# Fitting a nanobody to ribosomal protein mL53

A binder that covers a mixed protein surface has to bury the greasy side chains without stranding the polar ones, which lose contact with water as the two proteins meet. This site on large ribosomal subunit protein mL53, from therian mammals, posed that problem: phenylalanine, proline, valine and leucine lay close to a histidine and several charged residues.

The target sequence: MAAALARLGLRPVKLVRVQFCPFEKNVESTRTFLQTVSSEKVRATNLNCSVIADVRHDGSEPCVDVLFGDGYRLIMRGAHLTTQEMLSALASHIRDRNAAAASAPGADKVAPGTSTRR

The starting nanobody, 122 residues long: ELQLVESGGGLVQAGGSLTVSCAASGRLSSAHAVAWSRQAPGKERELVAGIDSGGSTYYADTVKGRFTISRDNAKNTLYLQMNSLKPEDTAMYYCAAFHLRYGGELRVELYWGQGTQVTVSG

Backbone model:
């Protein structure tokens, strides 16, 4: 799971906030999601992407909140989602943004991993 | 790697009081959060009370006002003071500790104790 996400990269992702109460039920998929997106290989794909572990002790339901660079937010309520389902949703939104950037009229066709100096 | 050992359980009359303790083999102060959960026969485990590294506490509605969670970091011990006990409080009480470790990558570690039985009669 981490290797596939690292190959895709987090370039369009600005922030990943993972909220869970570790003492509650139905949080293992959200914990595993956090470990996957926090891995060194995945983090290296975007050093400007913040990954925040919002650990609660109040029985709060698990929630993953992803902010993209274009302002879109993906919110996943992990109590009934598998890690693979959440990673697949994240990957889908990353691919959509990569495709949109590549096909936009007048877009700079910069390959993934090429920095754009301003 | 962290061991948690509960003690202090026993039989108590309804309306009575009991304190359960959880001794940790390592530094409890390094835990991001620690908690008491309980499991009654035939029921799922439920969170009873929690406390984070900054001292912020949480209580389930079913115990609020009757139970107090506290910790002594010098003794590596977590406590649950239980007052005004009811037969519905009968359960195995488990201590838990959660750690976030930052060392190149984020690691999440959850530890549970073996439990101590609390039985409320009457």
């Amino acid at each position: 799971m981490a290797a596939a996400l690292a190959r895709l990269g987090l370039r369009p992702v600005k922030l990943v906030r993972v909220q869970f109460c570790p003492f509650e039920k139905n949080v293992e998929s959200t914990r595993t999601f956090l470990q996957t997106v926090s891995s060194e290989k995945v983090r290296a794909t975007n050093l400007n992407c913040s990954v925040i572990a919002d650990v609660r002790h109040d029985g709060s339901e698990p929630c993953v909140d992803v902010l993209f660079g274009d302002g879109y937010r993906l919110i996943m309520r992990g109590a009934h989602l598998t890690t693979q389902e959440m990673l697949s949703a994240l990957a889908s939104h990353i691919r959509d943004r990569n495709a949109a950037a590549a096909s936009a009229p007048g877009a700079d066709k910069v390959a993934p991993g090429t920095s754009t100096r301003r | 790697e962290l061991q948690l050992v509960e003690s202090g359980g026993g039989l108590v009359q309804a309306g009575g009081s009991l304190t359960v303790s959880c001794a940790a083999s390592g530094r409890l102060s390094s835990a991001h959060a620690v908690a008491w959960s309980r499991q009654a026969p035939g029921k799922e485990r439920e969170l009873v009370a929690g406390i984070d590294s900054g001292g912020s506490t949480y209580y389930a509605d079913t115990v609020k006002g009757r139970f107090t969670i506290s910790r002594d970091n010098a003794k590596n011990t977590l406590y649950l003071q239980m007052n005004s006990l009811k037969p519905e409080d009968t359960a195995m009480y488990y201590c838990a500790a959660f750690h976030l470790r930052y060392g190149g990558e984020l690691r999440v570690e959850l530890y549970w104790g073996q439990g101590t039985q609390v039985t409320v009669s009457g």

Each step made one or more swaps in the parent sequence, meaning the best design up to that point. All structures and binding effects here were computed, and none was measured in a laboratory. Residues are numbered sequentially along each chain, without an antibody numbering scheme, and CDR1, CDR2 and CDR3 are the nanobody's binding loops.

## The target's helix and the loop beside it

Adding V108L to the binder's CDR3 was predicted to make binding much tighter. Valine had rested against Arg31 and Gln35 on a target helix. Leucine kept both, reached the target's Leu34 and gained a backbone hydrogen bond to Arg31, although the binder's Leu100 slipped off target Val55. The extra carbon probably filled nonpolar space that valine could not reach. V108L became part of the parent sequence.

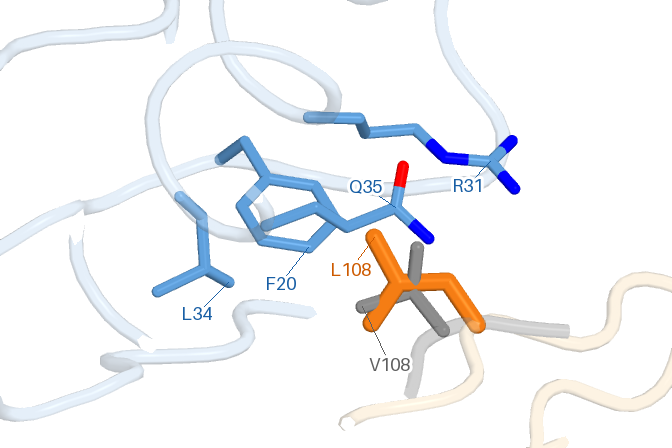
V108L beside target Phe20, Arg31, Leu34 and Gln35, with the old side chain gray, the new one orange and target residues blue. Throughout, dashed lines are the polar contacts of just the one model drawn; the description keeps to bonds found in a majority of the models.

What the CDR1 swaps H32L, A33F and V34F did to modelled binding was weaken it greatly. Leu32 lost the histidine's contact with target Val55, while Phe33 spread from target Phe23 onto Val55, Arg56 and His57. The binder's Phe34 only grazed Phe23, as valine had. The added rings may have crowded the loop despite the wider contact, and the parent sequence stayed as it was.

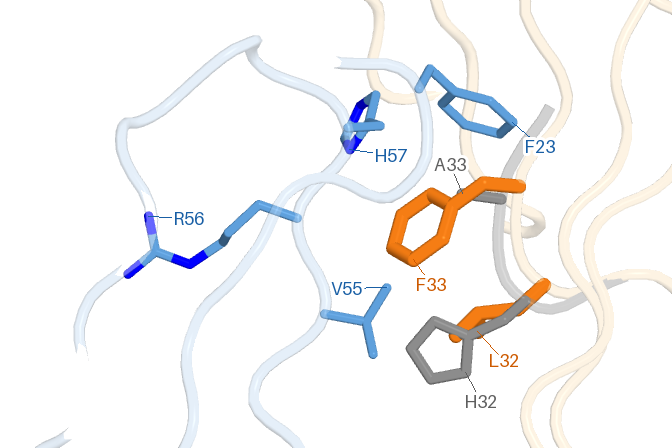
A33F and H32L near target Phe23, Val55, Arg56 and His57.

The computed effect of F98L, L106K and L110N, all in CDR3, was severely detrimental. The binder's Phe98 had covered target Phe20, Pro22, Phe23 and Val55, its Leu106 had met target Leu34 and Ser38, and its Leu110 had lain on Pro22 and Phe23. The variant could not be placed reliably on the target, plausibly because so much hydrophobic surface was removed at once.

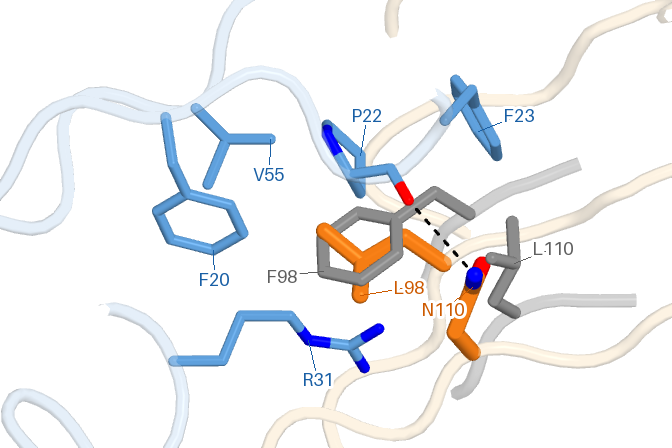
F98L and L110N with target Phe20, Pro22, Phe23, Arg31 and Val55.

## CDR2 and the far end of CDR3

Under I51G and S56T in CDR2, with G104H in CDR3, predicted binding was about the same. Position 51 still only brushed target His57. Thr56 kept serine's backbone hydrogen bond to that histidine and added packing, and His104 formed a hydrogen bond to target Glu40. Elsewhere, the binder's Leu100 regained target Val55 while its Leu47 left target Phe23. The new contacts brought no net benefit, and the swaps were not kept.

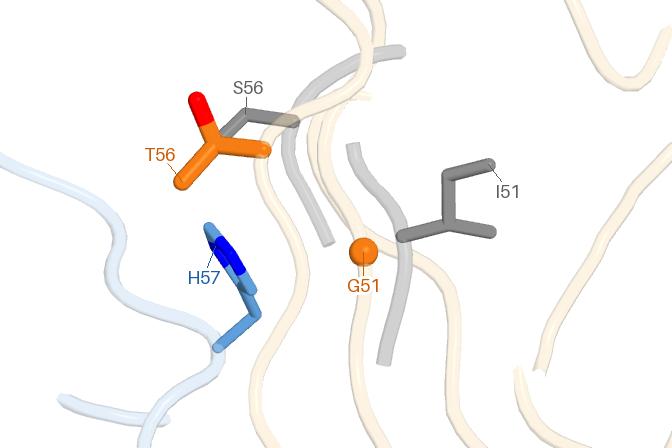
S56T and I51G around target His57.

Together, the CDR2 swaps D52G, S56T and Y58L sharply weakened modelled binding. Gly52 traded aspartate's packing against target His57 for a backbone hydrogen bond, and Leu58 touched target His57 and Asp58 as tyrosine had. Farther away, the binder's Leu108 lost its bond to target Arg31. Since Thr56 had been tolerated in the previous step, the swaps at 52 and 58 were the likelier causes.

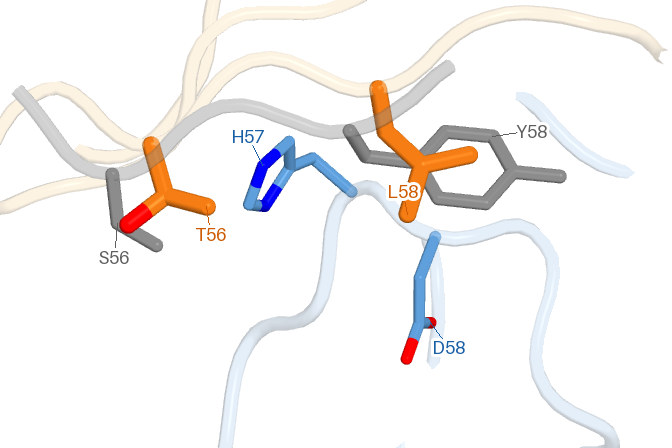
Y58L and S56T next to target His57 and Asp58.

Adding L108D and L110Y to CDR3 was expected to make binding far weaker. Asp108 formed a salt bridge with target Arg31 and a hydrogen bond to Gln35, but gave up leucine's packing along the helix. Tyr110 stayed on target Pro22 and Phe23 and bonded to Arg31 and the Pro22 backbone, while the binder's Ser56 lost its bond to target His57. Polar groups pay a price for shedding water, and these new bonds may not have repaid it.

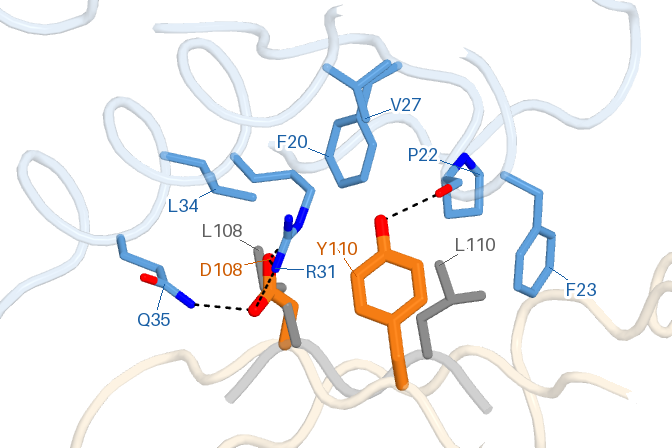
L110Y and L108D among target Phe20, Pro22, Phe23, Val27, Arg31, Leu34 and Gln35.

What G50L in CDR2 did to computed binding was weaken it severely. Glycine had scarcely reached target His57, and leucine pressed against it. However, the binder's Asp52 lost its packing on that histidine, its Ser56 lost the backbone bond, and its Tyr58 came off target Asp58. A side chain here seemed to push its neighbours out of place, at a cost that new CDR3 contacts did not offset.

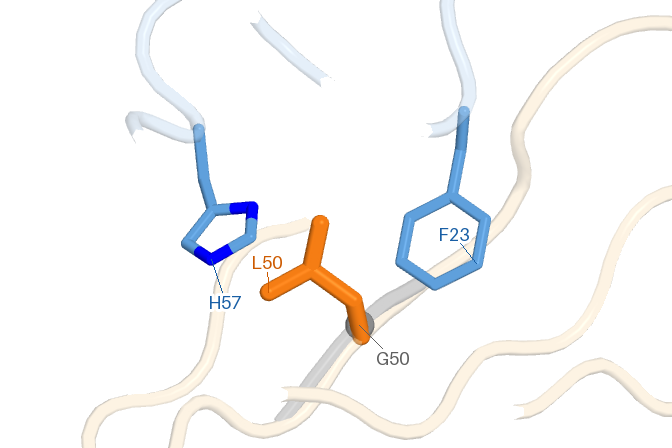
G50L with target Phe23 and His57, the old binder overlaid on the new pose.

The predicted effect of S56M and Y58K in CDR2, with L108I in CDR3, was strongly detrimental. Met56 and Lys58 retained the old contacts in the target's His57 and Asp58 region. Ile108, however, left the target helix for Phe20 and Pro22. Isoleucine branches closer to the backbone than leucine does, so shape may have mattered, though this step could not separate the three swaps.

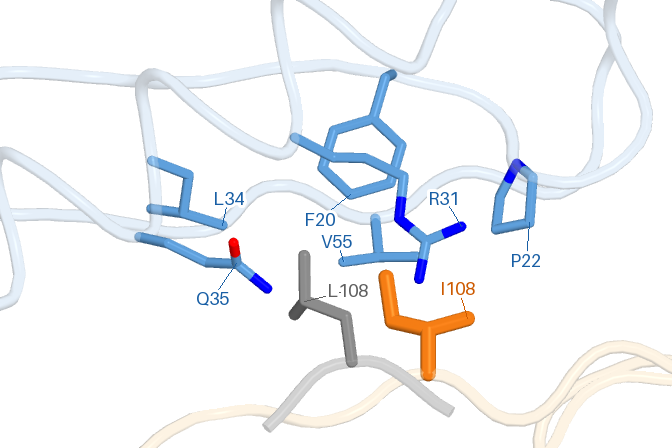
L108I amid target Phe20, Pro22, Arg31, Leu34, Gln35 and Val55.

## Around the target's Val55 and His57

Under the CDR3 swaps F98L, G104R and L110T, modelled binding was greatly impaired. Leu98 held target Pro22, Phe23 and Val55 but fell short of Phe20, which the binder's Leu108 now touched. Thr110 lost Pro22 and gained a hydrogen bond to target Arg31, and Arg104 made a salt bridge with target Glu40. Thinner packing at 98 and 110 probably outweighed the polar gains.

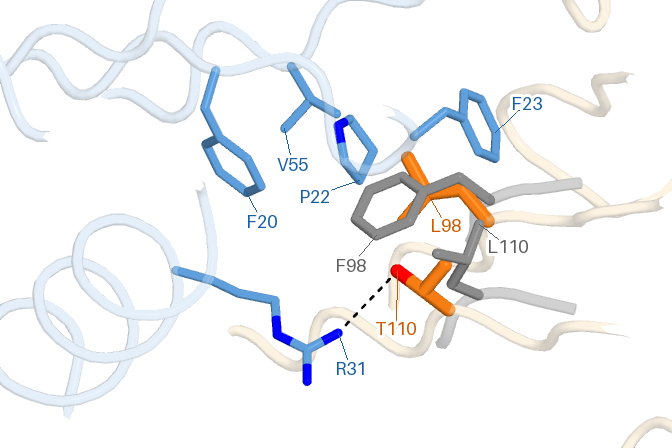
F98L and L110T facing target Phe20, Pro22, Phe23, Arg31 and Val55.

On its own, S56M in CDR2 weakened predicted binding. Methionine preserved the backbone hydrogen bond to target His57 and added packing there, and the binder's Leu100 recovered target Val55. These contacts did not explain the decline.

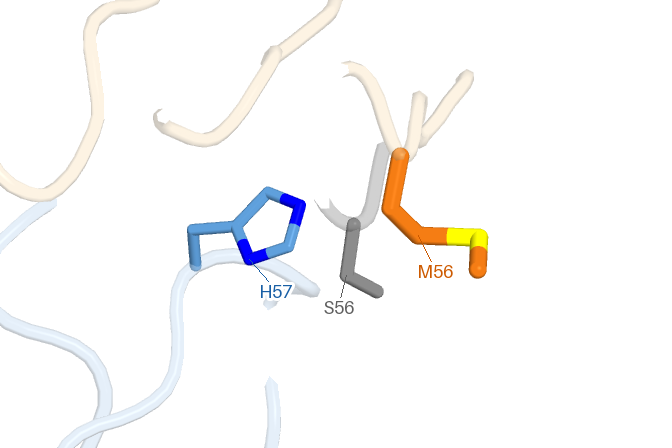
S56M alongside target His57.

Adding T57D in CDR2 and L100V in CDR3 was expected to make binding weaker. The binder's residue 57 skimmed target His57 both before and after the swap. Val100 lost leucine's contact with target Ala53 and only just reached Val55. Either the shorter side chain or the new negative charge could have been responsible.

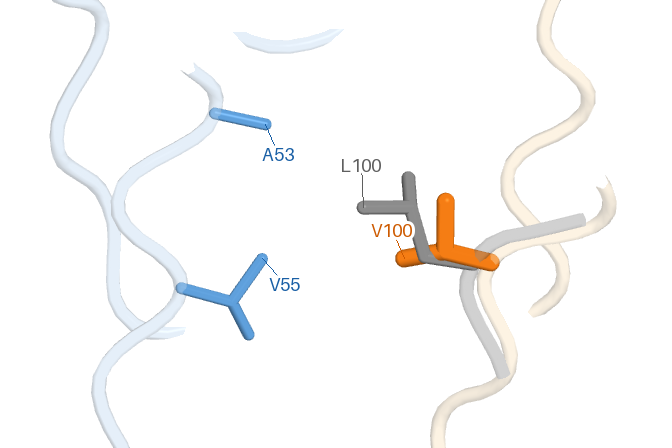
L100V opposite target Ala53 and Val55.

What F98Y alone did to computed binding was weaken it greatly. This CDR3 swap added only a hydroxyl, which bonded to the backbone of target Val55, but the ring lost target Phe20. The binder's Leu108 shifted toward Phe20 and away from target Leu34 and Gln35. Accommodating the hydroxyl appeared to disturb the packing of both side chains.

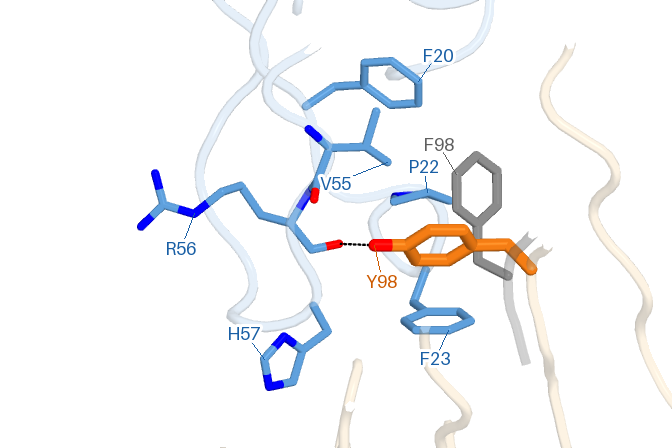
F98Y with target Phe20, Pro22, Phe23, Val55, Arg56 and His57.

The modelled effect of G50N in CDR2 was heavily detrimental. Asparagine leaned on target Phe23 and His57, but the backbone bonds from binder Ser56 to His57 and from binder Leu108 to target Arg31 disappeared. A polar and a nonpolar replacement had now each cost the Ser56 bond, suggesting that position 50 had little room for a side chain.

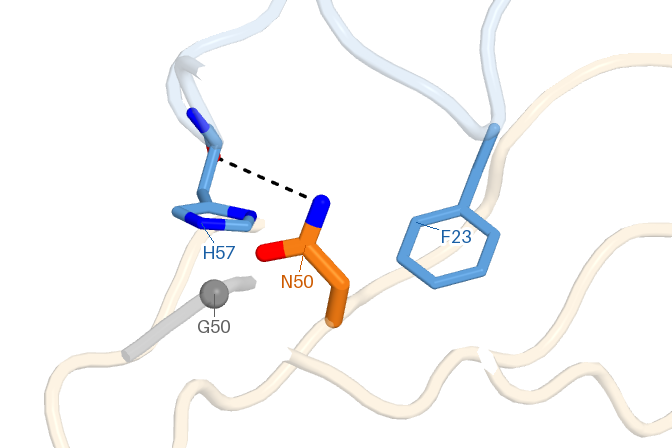
G50N near target Phe23 and His57.

## The polar rim and the nonpolar centre

Under Y58T in CDR2 and E105D in CDR3, predicted binding was improved. Thr58 kept tyrosine's contacts with target His57 and Asp58 and added a hydrogen bond to the His57 backbone. Where glutamate had only grazed target Glu40, Asp105 bonded to its backbone and touched Ser39, despite bringing like charges close. The binder's Gly104 also gained a backbone bond to target Arg43. Shorter side chains may have let both loops settle closer, and the two swaps entered the parent sequence together.

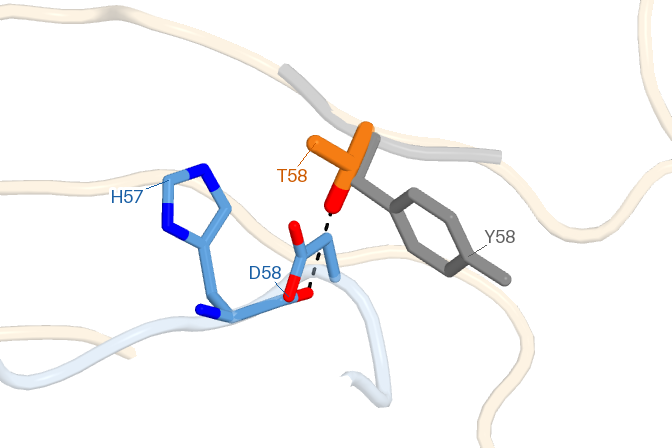
Y58T beside target His57 and Asp58.

In combination, the CDR3 swaps A96W, G104H and L108E drastically weakened computed binding. The binder's Ala96 had sat against target Phe23, its Gly104 had bonded to target Arg43, and its Leu108 had lined the helix. No trustworthy arrangement of the new complex emerged. Tryptophan's bulk and a charge in place of leucine were both plausible causes.

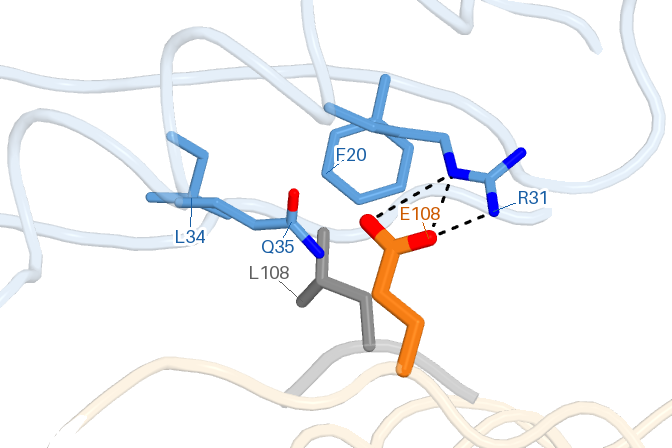
L108E with target Phe20, Arg31, Leu34 and Gln35.

Adding H32V and A33V in CDR1, with G104R in CDR3, was predicted to make binding tighter. Val32 maintained the contact with target Val55, and Val33 extended alanine's reach from target Phe23 and His57 to Pro22 and Val55. Arg104 kept the backbone bond to target Arg43 and added a salt bridge with Glu40, while the binder's Leu100 and Asp105 lost packing. Valine may have filled a space at 33 too small for phenylalanine, although no swap was tested alone. All three were carried forward.

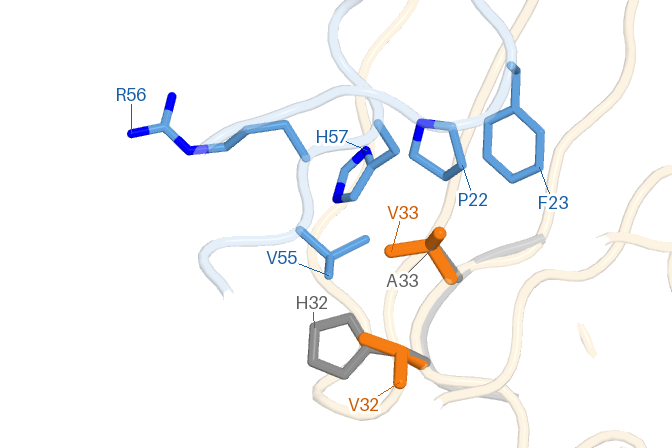
A33V and H32V against target Pro22, Phe23, Val55, Arg56 and His57.

What R104K in CDR3 did to modelled binding was leave it essentially as it was. Lysine retained the backbone bond to target Arg43 and lay against Glu40 without the salt bridge. That suggested the bridge was worth little, as is common for ion pairs near water. The parent sequence kept arginine.

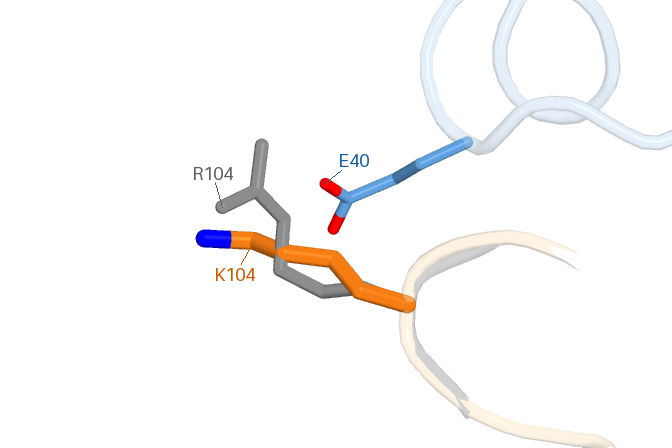
R104K next to target Glu40.

The computed effect of F98R in CDR3 was severely detrimental. Phenylalanine had nestled among target Phe20, Pro22, Phe23 and Val55, and with arginine there was no dependable bound structure. Those nonpolar side chains presumably offered too little to compensate for burying a charge.

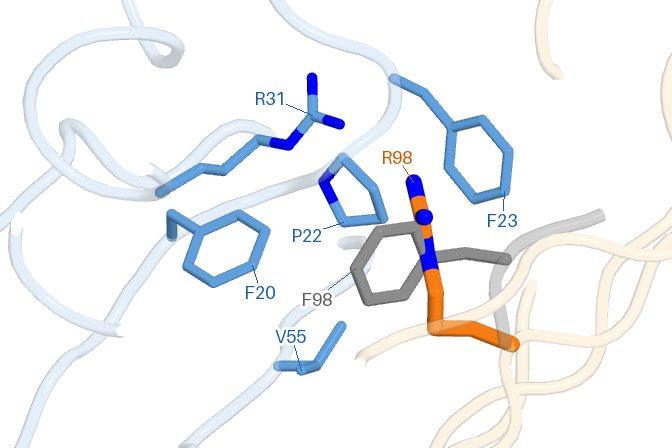
F98R among target Phe20, Pro22, Phe23, Arg31 and Val55.

Under F98Y, R104K and L106F, all in CDR3, predicted binding was greatly impaired. Tyr98 kept phenylalanine's partners and added target Arg31, and Phe106 added target Gln35 to Leu34 and Ser38. But Lys104 made no lasting contact, and the bonds from binder Asp105 to target Glu40 and from binder Leu108 to Arg31 were lost. Tyrosine was a likely contributor, given its result alone, while the share of Phe106 remained unknown.

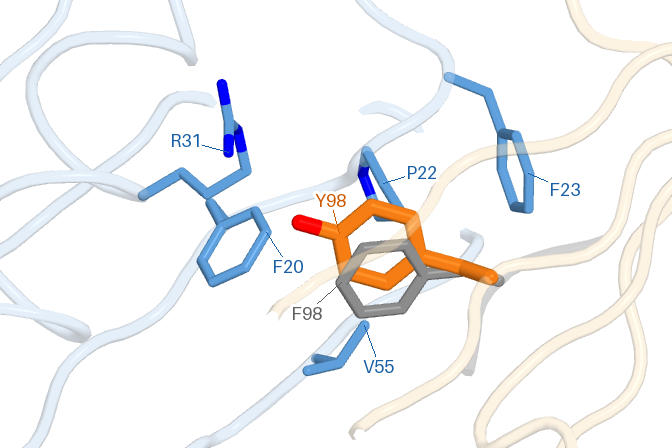
F98Y facing target Phe20, Pro22, Phe23, Arg31 and Val55.

## What mL53 wants from a binder

The best design overall carried H32V, A33V, Y58T, G104R, E105D and V108L. It was predicted to bind far better than the starting nanobody, and its interface was modelled with confidence.

Its sequence: ELQLVESGGGLVQAGGSLTVSCAASGRLSSAVVVAWSRQAPGKERELVAGIDSGGSTTYADTVKGRFTISRDNAKNTLYLQMNSLKPEDTAMYYCAAFHLRYGRDLRLELYWGQGTQVTVSG

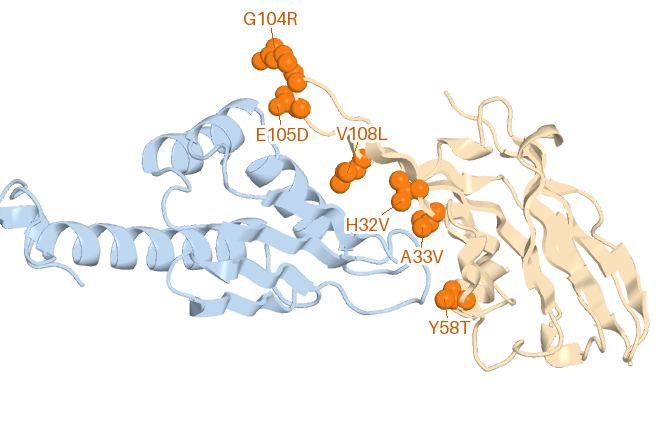
The whole final complex, with the target pale blue, the binder pale orange and side chains that differ from the start as orange spheres.

The predictions favored a closely fitted nonpolar centre. The binder's Phe98 covered target Phe20, Pro22, Phe23 and Val55, while its Val33, Ala35, Leu47, Ala96, Leu110 and Trp112 gathered around Phe23. Leucines at 106 and 108 lined the target helix, and Leu108 was the only gain traced to a single swap. In CDR1, valines at 32 and 33 belonged to a favorable combination and bulkier residues to an unfavorable one.

At the rim, they favored small polar side chains around target His57, supplied by the binder's Asp52, Ser56 and Thr58, with glycine at 50. The binder's Asp105 and either arginine or lysine at 104 suited the edge at target Glu40 and Arg43, and its framework Glu44 paired with target Lys25.

The predictions argued against a hydroxyl or charge at binder position 98, added bulk at 50 and methionine at 56. On the weaker evidence of combined swaps, they also disfavored leucine at 98 and polar or charged replacements for the leucines at 106, 108 and 110. On this surface, a new hydrogen bond or salt bridge was not predicted to make up for disturbed packing at the centre.